# Tuning a minibinder against a dioxygenase ferredoxin subunit

The target was the 3-phenylpropionate/trans-cinnamate dioxygenase ferredoxin subunit from Actinomycetes.

Target sequence: MADFHDAVPVDWIGPGETATVIVDGFPVAVANVDGEYFAFQNLCPHQGSVLGGRPLDEGCFIICPQHASRYDVRTGTCVRPSSSDGFNQDLMVFPTRVEDEVVQIQL

Starting minibinder: PEEVFRLFREFLRKFRELRAELRKAPKGEVEEVFKEFNIMARKYYRELMGYDDEFPKLLQKIQKEFLKFYREMRKILLERLAQ

A model of the two together, with the target as the first chain:
Amino acid sequence: MADFHDAVPVDWIGPGETATVIVDGFPVAVANVDGEYFAFQNLCPHQGSVLGGRPLDEGCFIICPQHASRYDVRTGTCVRPSSSDGFNQDLMVFPTRVEDEVVQIQL
Amino acid sequence: PEEVFRLFREFLRKFRELRAELRKAPKGEVEEVFKEFNIMARKYYRELMGYDDEFPKLLQKIQKEFLKFYREMRKILLERLAQ
Repeated sequence: MADFHDAVPVDWIGPGETATVIVDGFPVAVANVDGEYFAFQNLCPHQGSVLGGRPLDEGCFIICPQHASRYDVRTGTCVRPSSSDGFNQDLMVFPTRVEDEVVQIQL
Repeated sequence: PEEVFRLFREFLRKFRELRAELRKAPKGEVEEVFKEFNIMARKYYRELMGYDDEFPKLLQKIQKEFLKFYREMRKILLERLAQ
């Protein structure tokens, strides 16, 4: 079915960090949670703020800079809704794997 | 795209220097040189990917070049460690 695409070397995303990568023309965020790699939509589902590149809170959560919604990057689950209106939609997540020191992502 | 090209050219200059160093460094130093490359490449990669909203097609090409250069450096490292 859909193939895994090469994205970024594991060495370039340290623990607690995220980065934006481009997979098949589509921007995706990648997080390193204690040596495991997770991929999710690059834009906050509320109002489209960029998430990729932001540091993780408590090692596994990403916080939207605009209204402080908080998501568990491992599952996409919204664990704290938007401060402005209570918006609480989960992040879209994508399967990942590591092959030959490179993170791969399946859209 | 002037800043994207400037950053990529600066990365290429540093990459070429570190590639040459990786090929000639004493065997006991090759892993340190590779680590220096990773630190440098990661810095430029993350800065460049901050422009993904403005130039997604250009950045996708640049991302592929970074991955190609990473694989080249890793190949050199493994060859040097096998000597």

All structures were computed, and every effect on binding was estimated from those models rather than measured.

## The helix faces around target W12 and P9

Round 1 made the binder mutations A41D/Q63V. On helix 2, A41 had rested against target W12, while Q63 on helix 3 had touched target I22 and hydrogen-bonded to its backbone. The pair was predicted to diminish binding sharply. No reliable binding arrangement emerged, so the new contacts were unknown. Pressing a carboxylate against tryptophan and losing a backbone hydrogen bond could each have been costly.

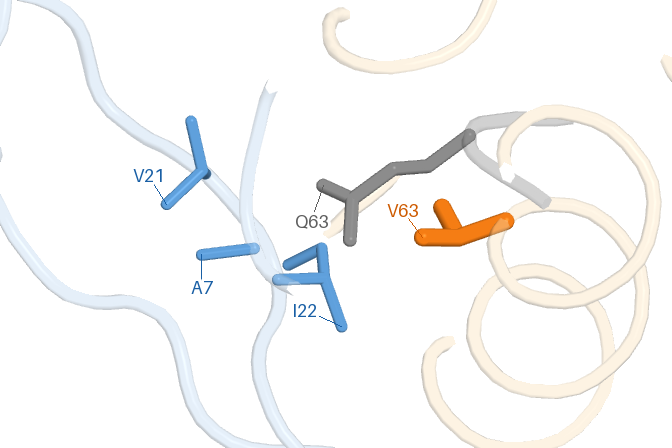
Binder mutation Q63V near target A7, V21 and I22, with the old side chain gray, the new one orange and target residues blue. Dashes in these pictures mark polar contacts in a single prediction; the text follows the consensus of the predictions, so the two can differ.

Round 2 went back to the start for L67R, replacing a helix 3 leucine that lay against target D6, P9 and V102. Predicted binding was greatly diminished, and again the binder could not be placed with confidence. Although target D6 offered an opposite charge, the proline and valine probably called for a compact, nonpolar neighbor.

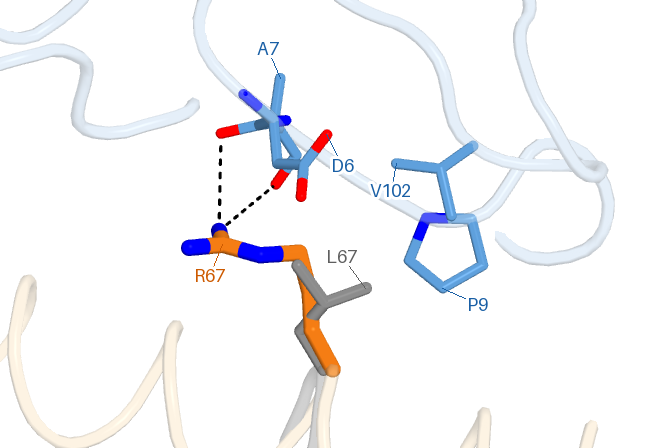
Binder mutation L67R beside target D6, A7, P9 and V102.

Round 3 tried R42K on helix 2, where arginine had leaned on target W12 and formed a salt bridge with target E17. This was predicted to boost binding and became the best design so far. Lysine kept both interactions, so the contacts alone did not explain the gain. Its slimmer end may have fitted more easily beside the ring.

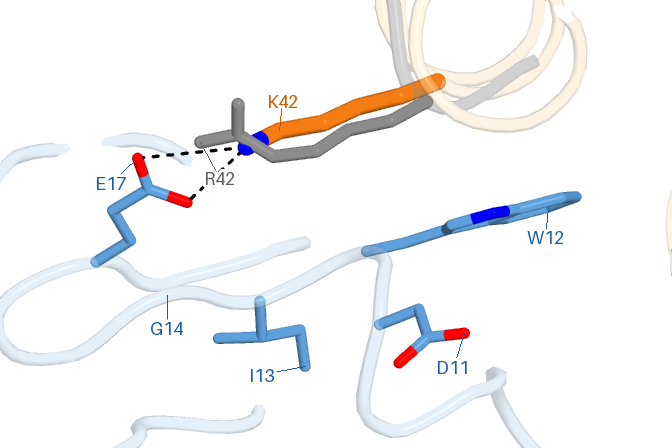
Binder mutation R42K with target W12, E17 and nearby residues.

Round 4 added N38Q/R74M to that design. Binder N38, on helix 2, had hydrogen-bonded to target D11 and W12, and R74, on helix 3, had made a salt bridge to target D100 while touching E101. Together the mutations were predicted to diminish binding severely, and they left no trustworthy model of the complex. Glutamine may have carried its amide too far for the same hydrogen bonds, and methionine could not supply a salt bridge, but their effects were not separated.

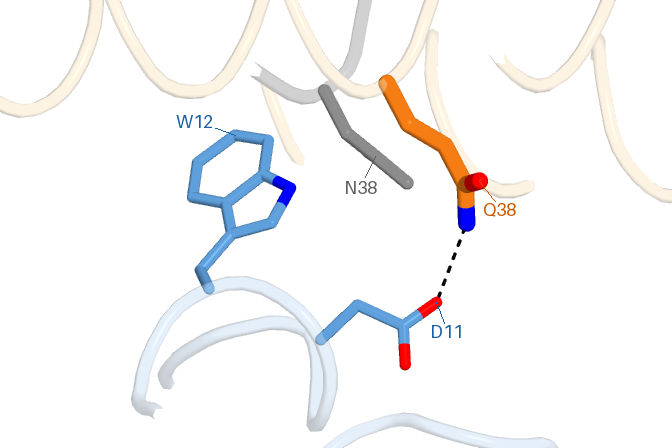
Binder mutation N38Q next to target D11 and W12.

Round 5 introduced F66M, at a helix 3 position that also contacted target W12. Modelled binding was boosted, and F66M joined R42K in the best design so far. Methionine maintained the contact, and binder N38 now settled against the same tryptophan. A flexible side chain plausibly let the binder close around the indole better than a rigid phenyl ring had.

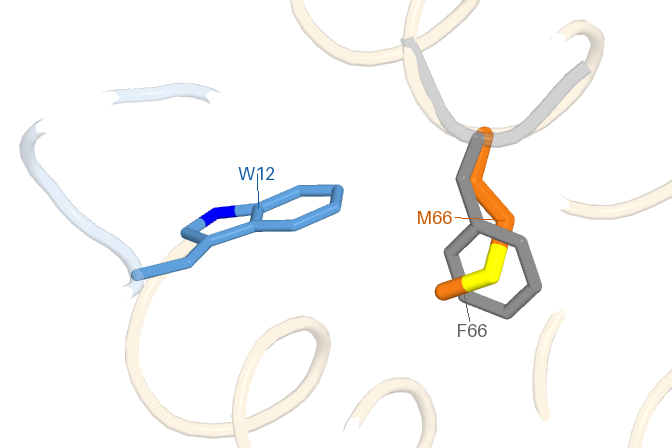
Binder mutation F66M beside target W12.

## The acidic rim at target D6, D11 and E17

Round 6 tested R46S/Y70L. Binder R46, on helix 2, had only grazed target E17, T18 and G53. Y70, on helix 3, had covered target P9, D11 and W12 and hydrogen-bonded to D11. The combination was expected to diminish binding greatly. Serine made no consistent contact, and leucine retained P9 and W12 but lost D11. Binder N38 also stopped packing against target W12. New contacts from binder D52, Q60 and Q63 apparently could not compensate, though neither mutation could be blamed alone.

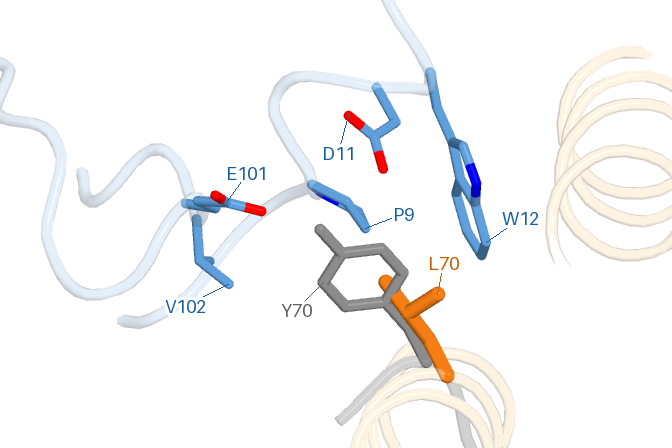
Binder mutation Y70L among target P9, D11, W12, E101 and V102.

Round 7, Y70M/R71N, replaced the same tyrosine along with its neighbor, which had formed a salt bridge with target D6. Computed binding was again heavily diminished. Methionine reached target P9 and W12 but not D11, asparagine merely brushed target V102, and binder N38 lost its packing against D11 and W12. Giving up polar links to two target aspartates at once was a likely cause.

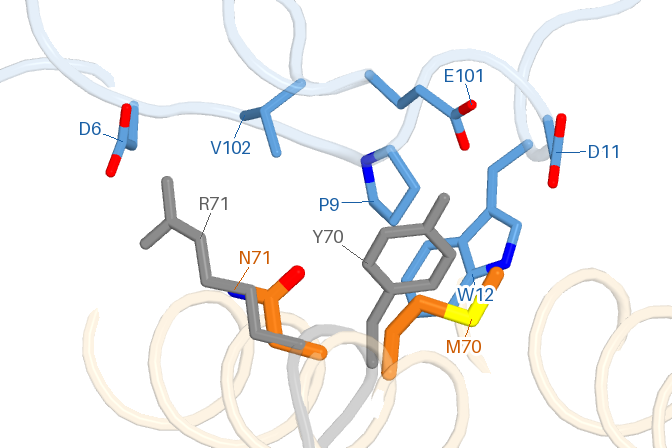
Binder mutations Y70M/R71N with target D6, P9, D11, W12, E101 and V102.

Round 8 made K42Q, changing the lysine that lay along target W12 and paired with E17. This single mutation was predicted to diminish binding. Glutamine still touched W12 and hydrogen-bonded both to its backbone and to E17, but the salt bridge was gone. Neutral hydrogen bonds seemed a poor substitute for lysine's charge on this acidic surface.

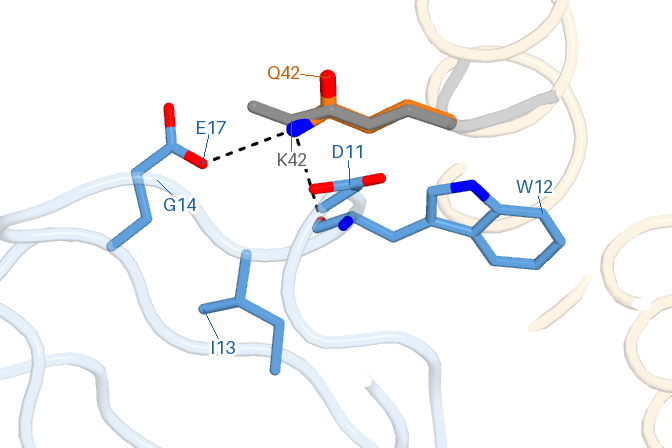
Binder mutation K42Q near target W12, G14 and E17.

Round 9 combined A41F/Y70F, altering the alanine against target W12 and the tyrosine bonded to target D11. Binding was predicted to be far diminished, and the modelled placement was too uncertain for contacts to be read. A phenyl ring at binder position 41 may have crowded the tryptophan, while phenylalanine at 70 lacked the hydroxyl for the D11 bond. The pairing left the value of that hydroxyl alone unresolved.

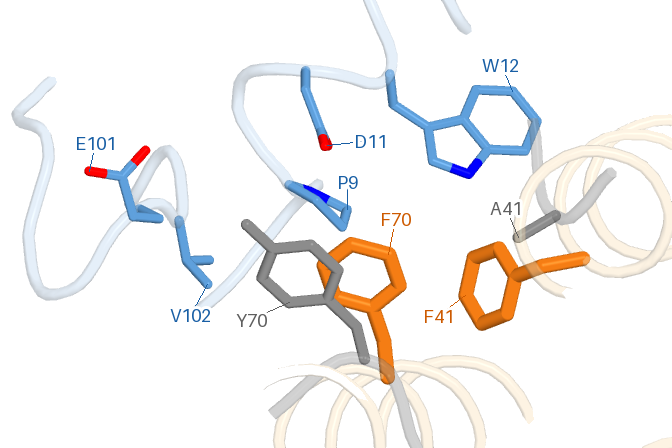
Binder mutations A41F/Y70F around target P9, D11, W12, E101 and V102.

## The end of helix 2 and the target's strands

Round 10 tried N38K/D52W. Binder N38 had both touched and hydrogen-bonded to target D11 and W12, and D52, toward the end of helix 2, had sat against target T20. The result was diminished binding in the prediction. Lysine kept only a contact with D11, whereas tryptophan spread across target T20, P27, L43 and V50. Binder Q63 traded its packing on target I22 for V8. The broader contact may not have repaid the lost hydrogen bonds, or the bulky ring may itself have shifted the binder.

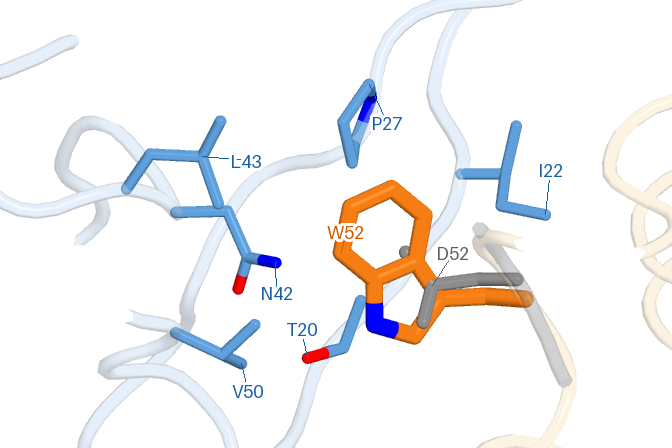
Binder mutation D52W with target T20, I22, P27, N42, L43 and V50.

Round 11 made two conservative mutations, D53E/L67I. Binder D53, on helix 2, had lacked a stable partner, and L67 still rested on target D6, P9 and V102. The pair was predicted to boost binding and was carried forward with R42K/F66M. Glutamate just reached target L43 and V50, and isoleucine added target A7 to leucine's contacts.

Elsewhere, binder Y45 moved its hydrogen bond from the target backbone at T20 to A7 and picked up V21, while binder Y70 gained target E101. Binder N38 lost its bond to target D11, and Q63 its contact with target V21. The branched isoleucine may have seated the helices more snugly, although the glutamate could also have contributed.

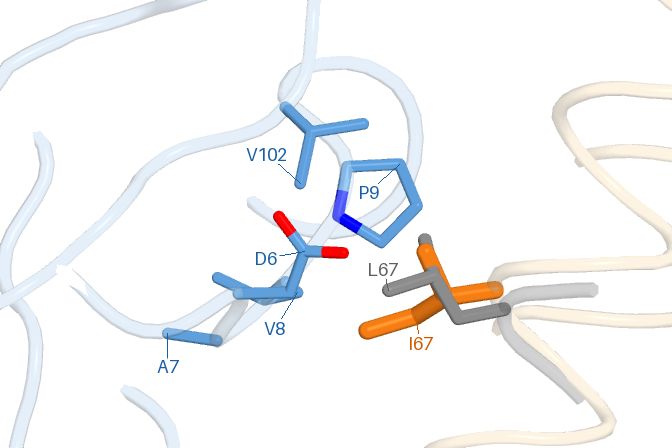
Binder mutation L67I against target D6, A7, V8, P9 and V102.

## Side chains surrounding target W12

Round 12 applied K42L/M66V to the new best design so far. Both old residues had touched target W12, with lysine also pairing with E17. Predicted binding was strongly diminished. Leucine and valine still met the tryptophan, but the salt bridge vanished and binder F37 and N38 no longer packed against W12, even though N38 regained its bond to target D11. The cost of losing the charge would fit round 8, and the shorter valine may have loosened the fit further.

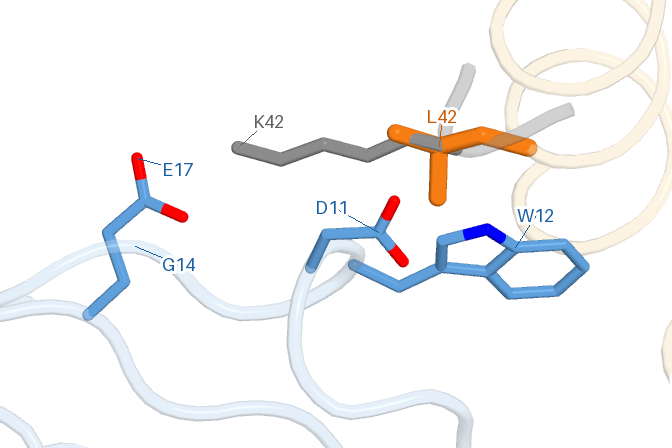
Binder mutation K42L beside target D11, W12, G14 and E17.

Round 13 introduced N38E/R46E. Binder N38 had touched target D11 and W12 and hydrogen-bonded to the latter. In this background, binder R46 had a salt bridge to target E17 and a hydrogen bond to the T18 backbone. These mutations were predicted to diminish binding by a wide margin. The new glutamates sat close to target D11 and E17, respectively, making charge repulsion the likely explanation. Binder F37, Y45 and I67 also lost nonpolar contacts.

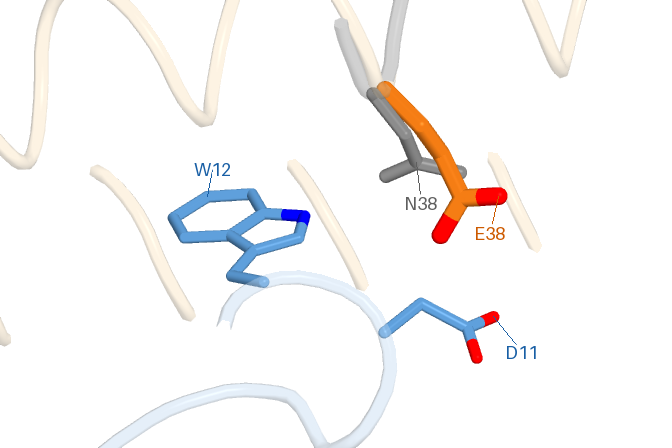
Binder mutation N38E next to target D11 and W12.

Round 14 tested R46H/Y70M, replacing that arginine and the tyrosine that now spanned target P9, D11, W12, E101 and V102. Here too, modelled binding was greatly diminished. Histidine touched target A19 and bonded to the W12 backbone, but lacked the E17 salt bridge. Methionine kept only P9 and W12. Binder N38 and R74 recovered polar contacts with target D11 and D100, apparently to little avail. Every replacement of Y70 had accompanied a large predicted loss, which suggested that tyrosine mattered, although it was never changed alone.

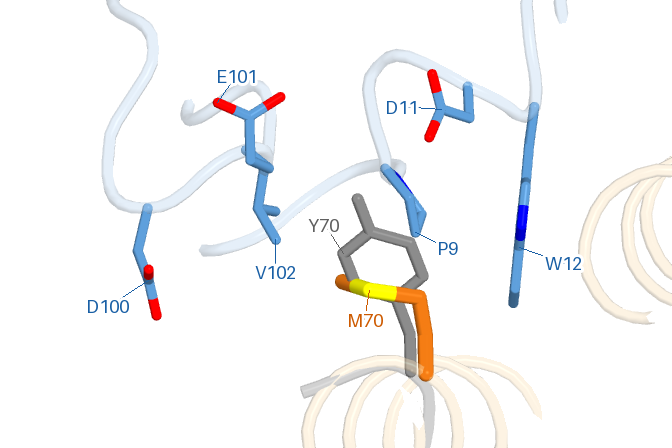
Binder mutation Y70M among target P9, D11, W12, D100, E101 and V102.

Round 15 made A41G, removing the methyl group that rested on target W12. Predicted binding was essentially unchanged, and alanine stayed. Glycine hardly reached the ring, while binder N38 regained its hydrogen bond to target D11. Either the methyl contributed little or the restored bond offset its loss.

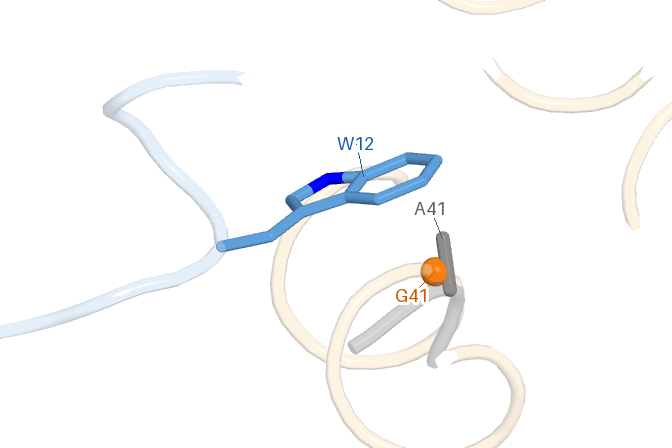
Binder mutation A41G beside target W12.

Round 16 paired Y45F/D52A on helix 2. The tyrosine had contacted target V8, W12 and V21 and hydrogen-bonded to the A7 backbone, while the aspartate now lay against target I22. This was predicted to boost binding, and both mutations were kept. Phenylalanine preserved the nonpolar contacts without the hydrogen bond, alanine touched target I22 and P27, and binder M49 came to rest on target T20, V21 and I22. Removing a hydroxyl and a negative charge plausibly let helix 2 lie closer to this largely nonpolar strand, though each mutation's share was unknown.

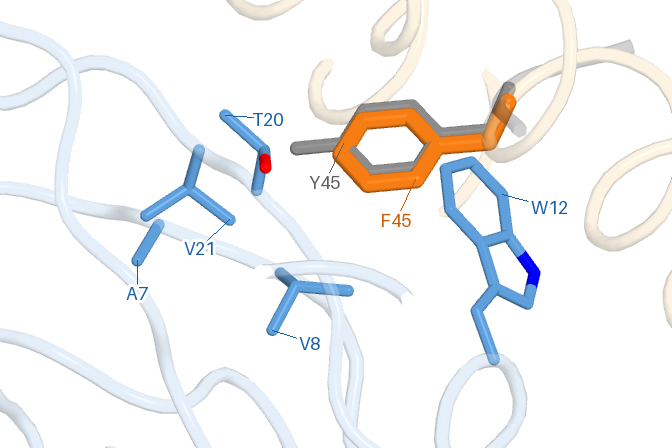
Binder mutation Y45F with target A7, V8, W12, T20 and V21.

## The interface as a whole

The best design overall came from round 16 and carried R42K/Y45F/D52A/D53E/F66M/L67I. Together, these mutations were predicted to boost binding greatly over the start, with a confidently modelled interface.

Final sequence: PEEVFRLFREFLRKFRELRAELRKAPKGEVEEVFKEFNIMAKKYFRELMGYAEEFPKLLQKIQKEMIKFYREMRKILLERLAQ

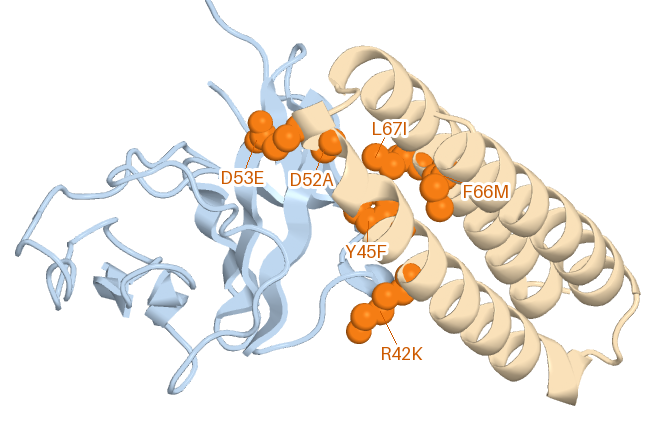
The final complex, with the target pale blue, the binder pale orange and side chains that differ from the start shown as orange spheres.

The predictions favored a binder that surrounded target W12 with F37, N38, A41, K42, F45, M66 and Y70. Single mutations gave the clearest guidance: a positive lysine at binder position 42, a flexible methionine over phenylalanine at 66, and either alanine or glycine at 41. Paired mutations pointed more tentatively to asparagine at 38 and tyrosine at 70, for hydrogen bonds to target W12 and D11.

Along the target's strands, the favored design used nonpolar binder residues F45, M49, A52 and I67, with R46, Q60 and Q63 bonding to the target backbone. At the edges, binder R71 paired with target D6, and binder E53 hydrogen-bonded to target N42. The predictions argued against arginine at binder position 67 and a neutral residue at 42. Less directly, they disfavored bulk or charge at 41, replacing Y70, and placing acidic side chains opposite target D11 and E17.